How does a binder grip a surface crowded with negative charge? This site on GrpE, a nucleotide exchange factor from Streptomyces, spreads acidic side chains across helices, strands and loops. Covering a carboxylate strips away its water, a cost that a binder must repay with salt bridges or hydrogen bonds.

The target: MLTALLPVLDAVDRACEHEPITPGLKDITSTLETQLATLGMREVGEEGEKFDPTRHEAVTHHLDTTARHLTCTKVLRSGYRLGDRLLRPAYVEVTGPPPADGQPGPERTTGGRQPG

The starting nanobody: QVQLVESGGGLVQAGGSLRLACIASGRTFIIKTMAWFRQAPGKEREFVAAIRLSGGGTYYGESVKGRFTISRDNAKNTVYLQMNRLKPEDTAVYFCAALIRRTSPVVEPHRYFFWGQGTQVTVSS

The two are predicted to dock like this:
């Protein structure tokens, strides 16, 4: 049910991004935030946040060889969660070190996948 | 809705320090970011500093970086601006403002939904 409303929230975000905040837009947006927050719905995705693949979907990767981890440098589309349940991830641009995919896959120290 | 009230403004000599506070009340749980802007006579409103309330990330305008520090208290209803090494060009009315969407750029004043009435800061030479 609430997942069907996410495009409406996306339209509100686009309006807030591209138009002045009129009294009408302000009232609609703050009322929606109040009601959704009361139901336990929370926005996911924030500039400067450490990238978390369980909550974010990286669309673009900007290389920064001096960084120690991936950071969300732009939120292209907000994600949402309801309590602990992710309704959809945030779409983000990330900045950080290159992935290790230019090297042979390392063996994992967990009980995960192993070569051979 | 949300009300923002600034305090701590006043007159101070150049080189001095001042600490502003912004107290939020009402439905404060919708606030994602709190920020300070300032406006000197005859000038456009200028971004000063912002703090993300959920992650604590901070942002500063170039003219104040290294001299001003934005912080919040544990209740998350009050945000402070510590202003050190003040200069006459810091003279302005300082406004507290709040964003309710995380995706909005913090530096753009027209994206802020709620504003305080401002507090005057005057730095004498």
């Amino acid at each position: 049910m609430l997942t069907a409303l996410l495009p409406v929230l996306d339209a509100v975000d686009r309006a807030c991004e591209h138009e002045p905040i009129t009294p009408g837009l302000k009232d609609i947006t703050s009322t929606l935030e109040t009601q959704l927050a009361t139901l336990g719905m929370r926005e996911v995705g924030e500039e400067g946040e450490k990238f978390d693949p369980t909550r974010h979907e990286a669309v673009t990767h900007h290389l920064d060889t001096t960084a120690r981890h991936l950071t969300c440098t732009k939120v292209l589309r907000s994600g949402y969660r309801l309590g602990d349940r992710l309704l959809r991830p945030a779409y983000v641009e990330v900045t950080g070190p290159p992935p290790a995919d230019g090297q042979p896959g390392p063996e994992r120290t967990t009980g995960g996948r192993q070569p051979g | 809705q949300v009300q923002l009230v600034e305090s701590g403004g006043g007159l101070v000599q150049a080189g001095g320090s001042l600490r502003l506070a912004c107290i939020a009340s009402g439905r404060t749980f919708i606030i994602k970011t709190m920020a300070w802007f300032r406006q000197a006579p005859g000038k456009e409103r200028e971004f000063v500093a912002a703090i993300r309330l959920s992650g604590g990330g901070t942002y500063y305008g170039e003219s104040v970086k290294g001299r001003f520090t934005i912080s919040r208290d544990n209740a998350k209803n009050t945000v402070y601006l510590q202003m050190n090494r003040l200069k006459p060009e810091d003279t302005a009315v300082y406004f507290c403002a709040a964003l309710i969407r995380r995706t909005s750029p913090v530096v753009e004043p027209h994206r802020y939904f709620f504003w305080g009435q401002g507090t005057q800061v005057t730095v004498s030479s």

Every structure and outcome here is a model's prediction, and none comes from an experiment. Residues are numbered sequentially along each chain, without an antibody numbering scheme. Each candidate is built on the best design so far, the baseline, and compared with it.

## Candidate 1

Three mutations fall in the binder's CDR3: Ile100 to Asn, Arg102 to Tyr and Phe113 to Gln. Ile100 rests on the target's Thr29, Ser30 and Glu33, Arg102 on its Glu43 and Glu46, and Phe113 on its Cys16, Ile21, Lys26 and Thr29. The set is predicted to diminish binding sharply, and no reliable pose emerges. Losing two hydrophobic side chains and a positive charge together may be too costly.

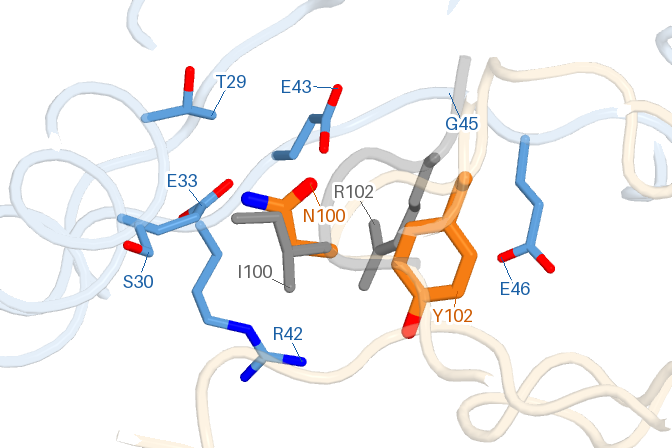
Arg102 to Tyr and Ile100 to Asn are overlaid on the baseline pose, with old side chains gray, new ones orange and target residues, including Thr29 and Glu43, blue. These views use one predicted model apiece and draw its polar contacts as dashes; some don't hold up in repeat predictions, and the text doesn't count them.

## Candidate 2

The mutations are Ile100 to Glu, beside target Glu33, and Arg111 to Leu, replacing a CDR3 residue that hydrogen bonds to the backbone of target Cys16 and Glu17. By the model, this candidate is far less likely to bind. Its placement is uncertain, but charge repulsion and lost hydrogen bonds are plausible causes.

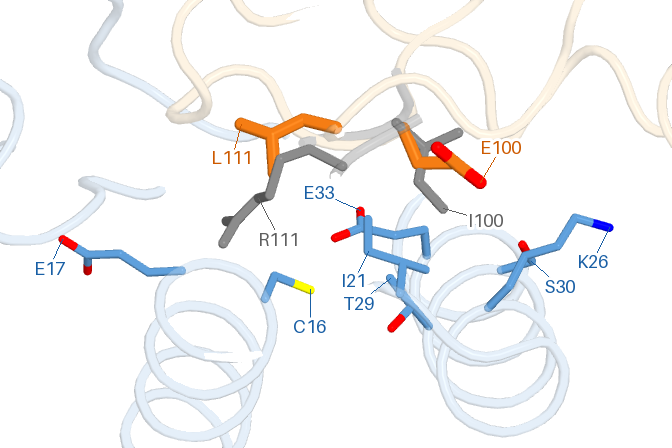
Ile100 to Glu and Arg111 to Leu appear with target Cys16, Glu17 and Glu33.

## Candidate 3

Arg52 to Lys changes a CDR2 residue salt-bridged to target Glu46. With it come Arg102 to Gln, at target Glu43, and Phe113 to Ala, at the patch around target Ile21. Predicted binding is about the same, so the baseline stays. The salt bridge, the hydrogen bonds to Glu43 and most of the ring's contacts disappear. Binder His110 gains a backbone hydrogen bond with Ile21, which may compensate.

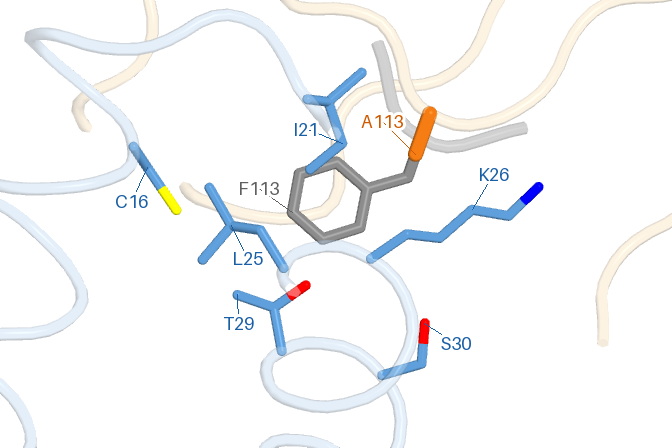
Phe113 to Ala is shown with target Cys16, Ile21, Lys26 and Thr29.

## Candidate 4

This candidate combines Lys32 to Thr, Phe113 to Asp and Phe114 to Gly. Lys32, in CDR1, forms a salt bridge with target Glu33, and both rings lie against target Lys26. The combination is computed to be strongly unfavorable and yields no trustworthy pose. It probably sacrifices packing while making the binder more negative against an acidic surface.

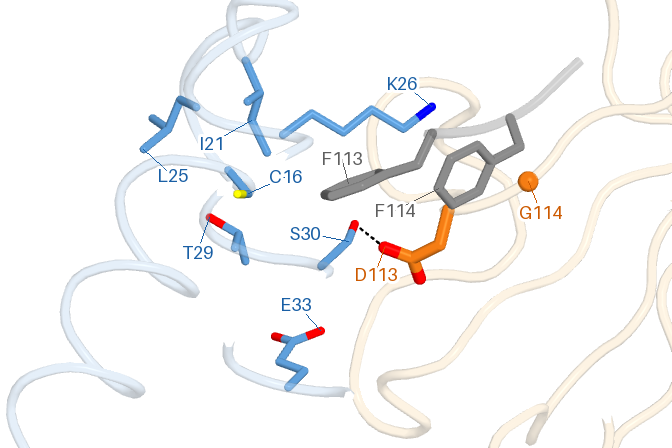
Phe113 to Asp and Phe114 to Gly are drawn with target Ile21, Lys26 and Thr29.

## Candidate 5

Phe29 to Asp replaces a CDR1 ring lying on target Thr34 and Ala37, and Phe113 to His alters the ring beside target Ile21. The candidate is predicted to bind more weakly. The model cannot place it with confidence, though a carboxylate seems a poor substitute for a ring against threonine and alanine.

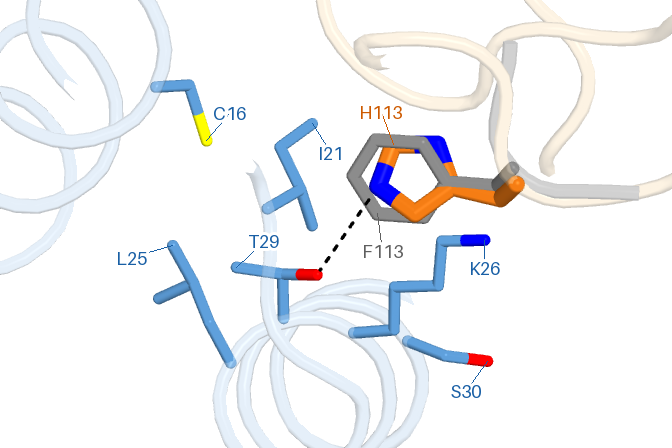
Phe113 to His appears with target Cys16, Ile21 and Thr29.

## Candidate 6

Here the mutations are Arg52 to Tyr, Ile100 to Leu and Phe113 to His. The old residues meet target Glu46, the helix around Ser30 and the patch around Ile21, respectively. Together they are predicted to boost binding, and all three enter the baseline.

Tyr52 lies against Glu46 without a salt bridge, Leu100 covers target Thr29 and Ser30, and His113 touches Ile21 and Thr29. The backbone bond from binder His110 to Ile21 appears again, as it does with Ala113. A smaller residue at 113 may let the loop settle against the target, although no mutation is tested alone.

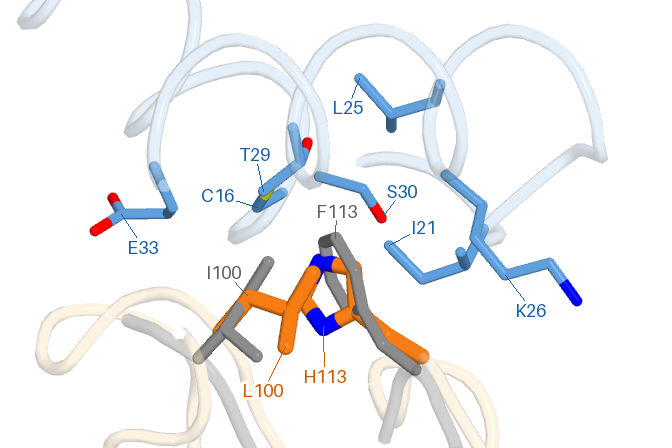
Phe113 to His and Ile100 to Leu are shown with target Ile21, Thr29 and Ser30.

## Candidate 7

Leu99 to Val changes a CDR3 residue with no lasting target contact, while His113 to Phe restores the original ring at target Ile21 and Thr29. The pair is computed to be highly unfavorable. Phe113 regains target Cys16 and Lys26, but binder His110 loses its backbone bond to Ile21. That bond may matter more than the added packing, or Val99 may reshape the loop.

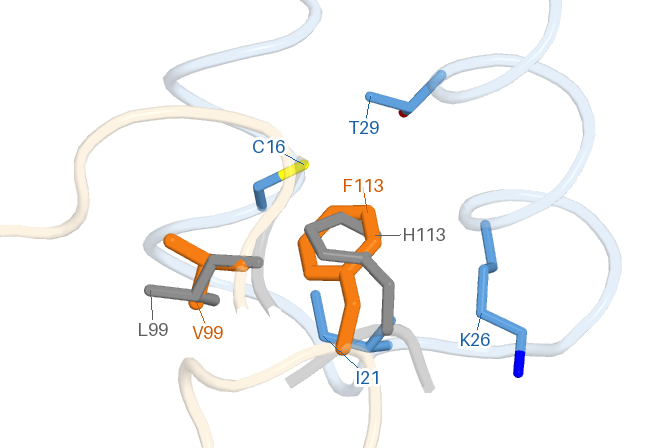
His113 to Phe and Leu99 to Val appear with target Cys16, Ile21, Lys26 and Thr29.

## Candidate 8

Arg27 to Tyr in CDR1 and Pro105 to Thr in CDR3 replace residues that only graze target Thr34 and Glu17, respectively. By the model, binding becomes less likely. Tyr27 settles on Thr34, but binder Phe29 loses that contact, and binder Arg102 loses packing and a hydrogen bond at target Glu43. New contacts elsewhere apparently fail to make up the difference.

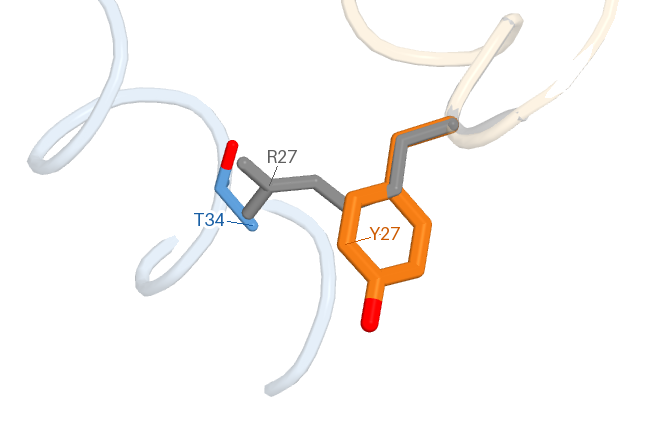
Arg27 to Tyr is shown by target Thr34, with the old binder laid onto the new pose.

## Candidate 9

Tyr52 to Ile removes the ring lying on target Glu46, and Tyr112 to Trp enlarges a CDR3 residue that brushes target Ile21. This candidate is predicted to bind much more weakly. Ile52 touches Glu46 and neighboring Glu47, while binder Arg102 stops packing against target Glu43. These modest shifts do not explain so large a drop.

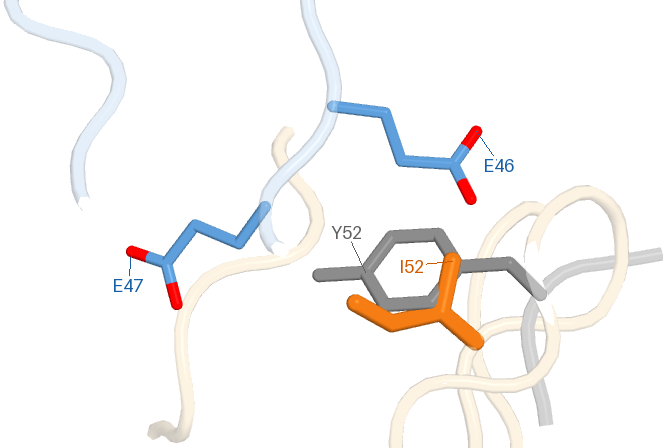
Tyr52 to Ile is drawn with target Glu46 and Glu47.

## Candidate 10

His110 to Asn and Tyr112 to Met both lie near target Ile21, which His110 holds through its backbone and Tyr112 only skims. The pair is computed to be favorable and joins the baseline. Asn110 keeps the backbone bond. Binder Thr103 gains a hydrogen bond to target Glu17 and contact with Val75, and binder Arg101 now leans on target Glu43. The benefit may be indirect, through the shape of CDR3.

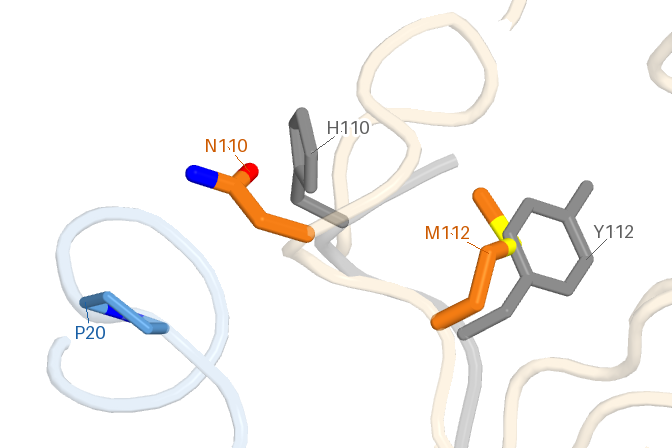
His110 to Asn and Tyr112 to Met appear with target Pro20.

## Candidate 11

The mutations are Gly57 to Asp, in CDR2 at the edge of target Glu47, and Pro105 to Lys, where the proline now rests on target Glu17. They are predicted to diminish binding greatly, leaving no dependable pose. Asp57 may repel Glu47, and losing proline may loosen CDR3 despite lysine's complementary charge.

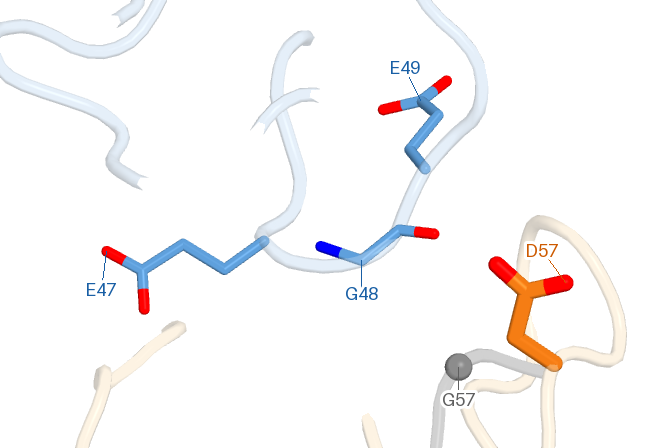
Gly57 to Asp is shown with target Glu47, Gly48 and Glu49.

## Candidate 12

Arg111 to Lys changes a residue now hydrogen bonded to the backbone of target Glu17, His18 and Glu19. Met112 to Tyr restores the original residue at a glancing contact with target Ile21. The candidate is predicted to bind more tightly and becomes the baseline. Lys111 touches the same three residues but bonds only to Glu17, and binder His113 trades target Cys16 for Lys26. The contacts offer no clear reason for the gain.

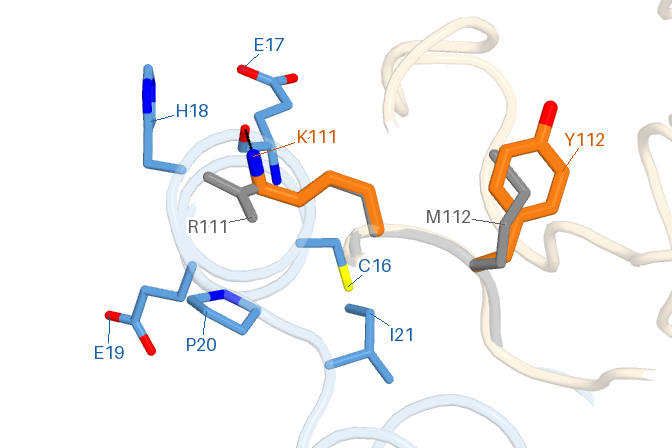
Arg111 to Lys and Met112 to Tyr are drawn with target Cys16 through Ile21.

## Candidate 13

Tyr52 to Phe removes a hydroxyl beside target Glu46 and Glu47, and Leu100 to Met replaces the branched side chain on target Thr29 and Ser30. By the model, the candidate is much less likely to bind. Both positions keep their neighbors, yet binder Ile30 leaves Ser30 and binder Arg102 loses its contacts with target Glu43. Even conservative mutations may shift how the other residues sit.

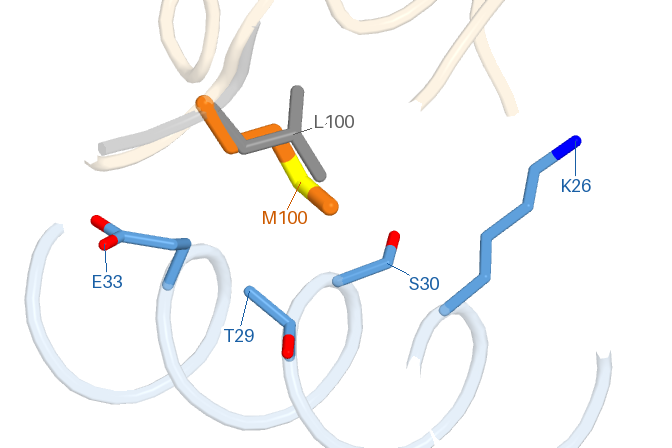
Leu100 to Met appears with target Lys26, Thr29, Ser30 and Glu33.

## Candidate 14

Tyr52 to Arg is paired with Arg102 to Gly. Tyr52 lies on target Glu46 and Glu47, while Arg102 bonds to the backbone of target Glu43 and forms a salt bridge with Glu46. The result is computed to be very unfavorable. Arg52 recovers its salt bridge, but Gly102 makes no stable contact, and binder Thr103 and Pro105 lose contacts with target Glu17. Net charge is unchanged, suggesting that charge placement and loop support matter.

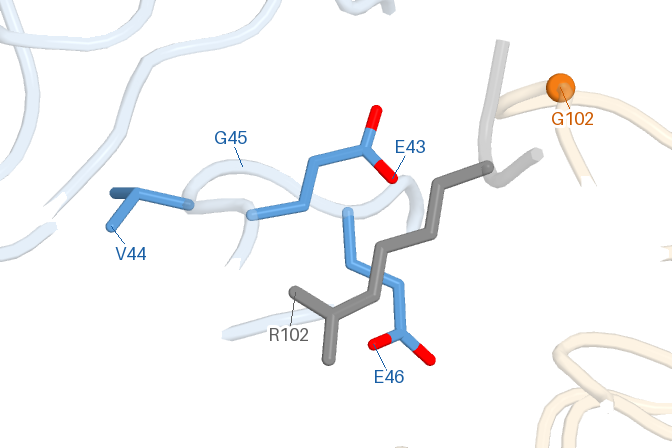
Arg102 to Gly is shown with target Glu43 through Glu46.

## Candidate 15

Ser54 to Gly and Gly55 to His are neighbors in CDR2. Ser54 scarcely reaches target Glu46, and Gly55 bonds to it through the backbone. The pair is predicted to boost binding and is carried forward.

Both backbones now bond to Glu46. His55 adds hydrogen bonds to Glu46 and to the backbone of target Gly48 and Glu49, packing against all three, and binder Tyr52 gains a hydrogen bond to target Glu47. Histidine's polar ring plausibly suits this acidic loop, and glycine may help the turn accommodate it.

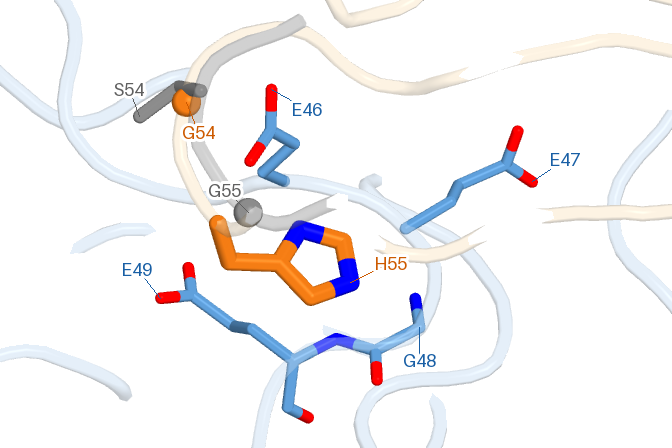
Gly55 to His and Ser54 to Gly appear with target Glu46 through Glu49.

## Candidate 16

Gly54 to Arg changes a residue whose backbone bonds to target Glu46, and Arg102 to Glu reverses the charge lying against target Glu43 and Glu46. The candidate is predicted to bind far more weakly. Glu102 sits close to both carboxylates, so repulsion is a likely cause. Arg54 reaches the Glu43 backbone, but binder His55 loses its bonds to target Gly48 and Glu49.

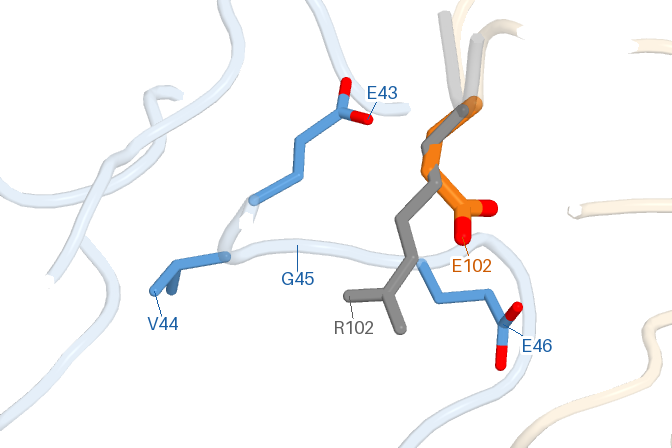
Arg102 to Glu is drawn with target Glu43 through Glu46.

## What the predictions favor

The best design is candidate 15: QVQLVESGGGLVQAGGSLRLACIASGRTFIIKTMAWFRQAPGKEREFVAAIYLGHGGTYYGESVKGRFTISRDNAKNTVYLQMNRLKPEDTAVYFCAALLRRTSPVVEPNKYHFWGQGTQVTVSS

It differs from the start by Arg52 to Tyr, Ser54 to Gly, Gly55 to His, Ile100 to Leu, His110 to Asn, Arg111 to Lys and Phe113 to His. The model places it confidently and finds it far more likely to bind than the starting nanobody.

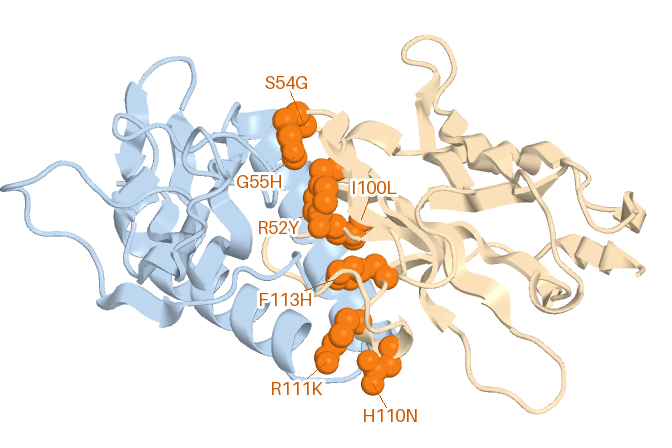
The final complex shows the target in pale blue and the binder in pale orange, with side chains that differ from the start as orange spheres.

Because the mutations come in groups, preferences at single positions are inferences. The predictions favor a positive center on the binder: Arg101, never varied, pairs with target Asp13, Glu33 and Glu43, Lys32 with Glu33, and Arg102 with Glu46, though Gln102 is tolerated in one combination. On the target's Glu46 to Glu49 loop, they favor hydrogen-bonding rings, Tyr52 and His55, with Gly54 between them.

Along the target helix from Lys26 to Ala37, the favored binder packs with hydrophobic Phe29, Ile30, Leu100 and Phe114. Around target Glu17 and Ile21, it keeps Pro105, a backbone bond from position 110, a positive donor at 111 and histidine in place of phenylalanine at 113. The predictions argue against placing acids near the target's glutamates, stripping several packing residues at once, or replacing the binder's Tyr52 or Pro105.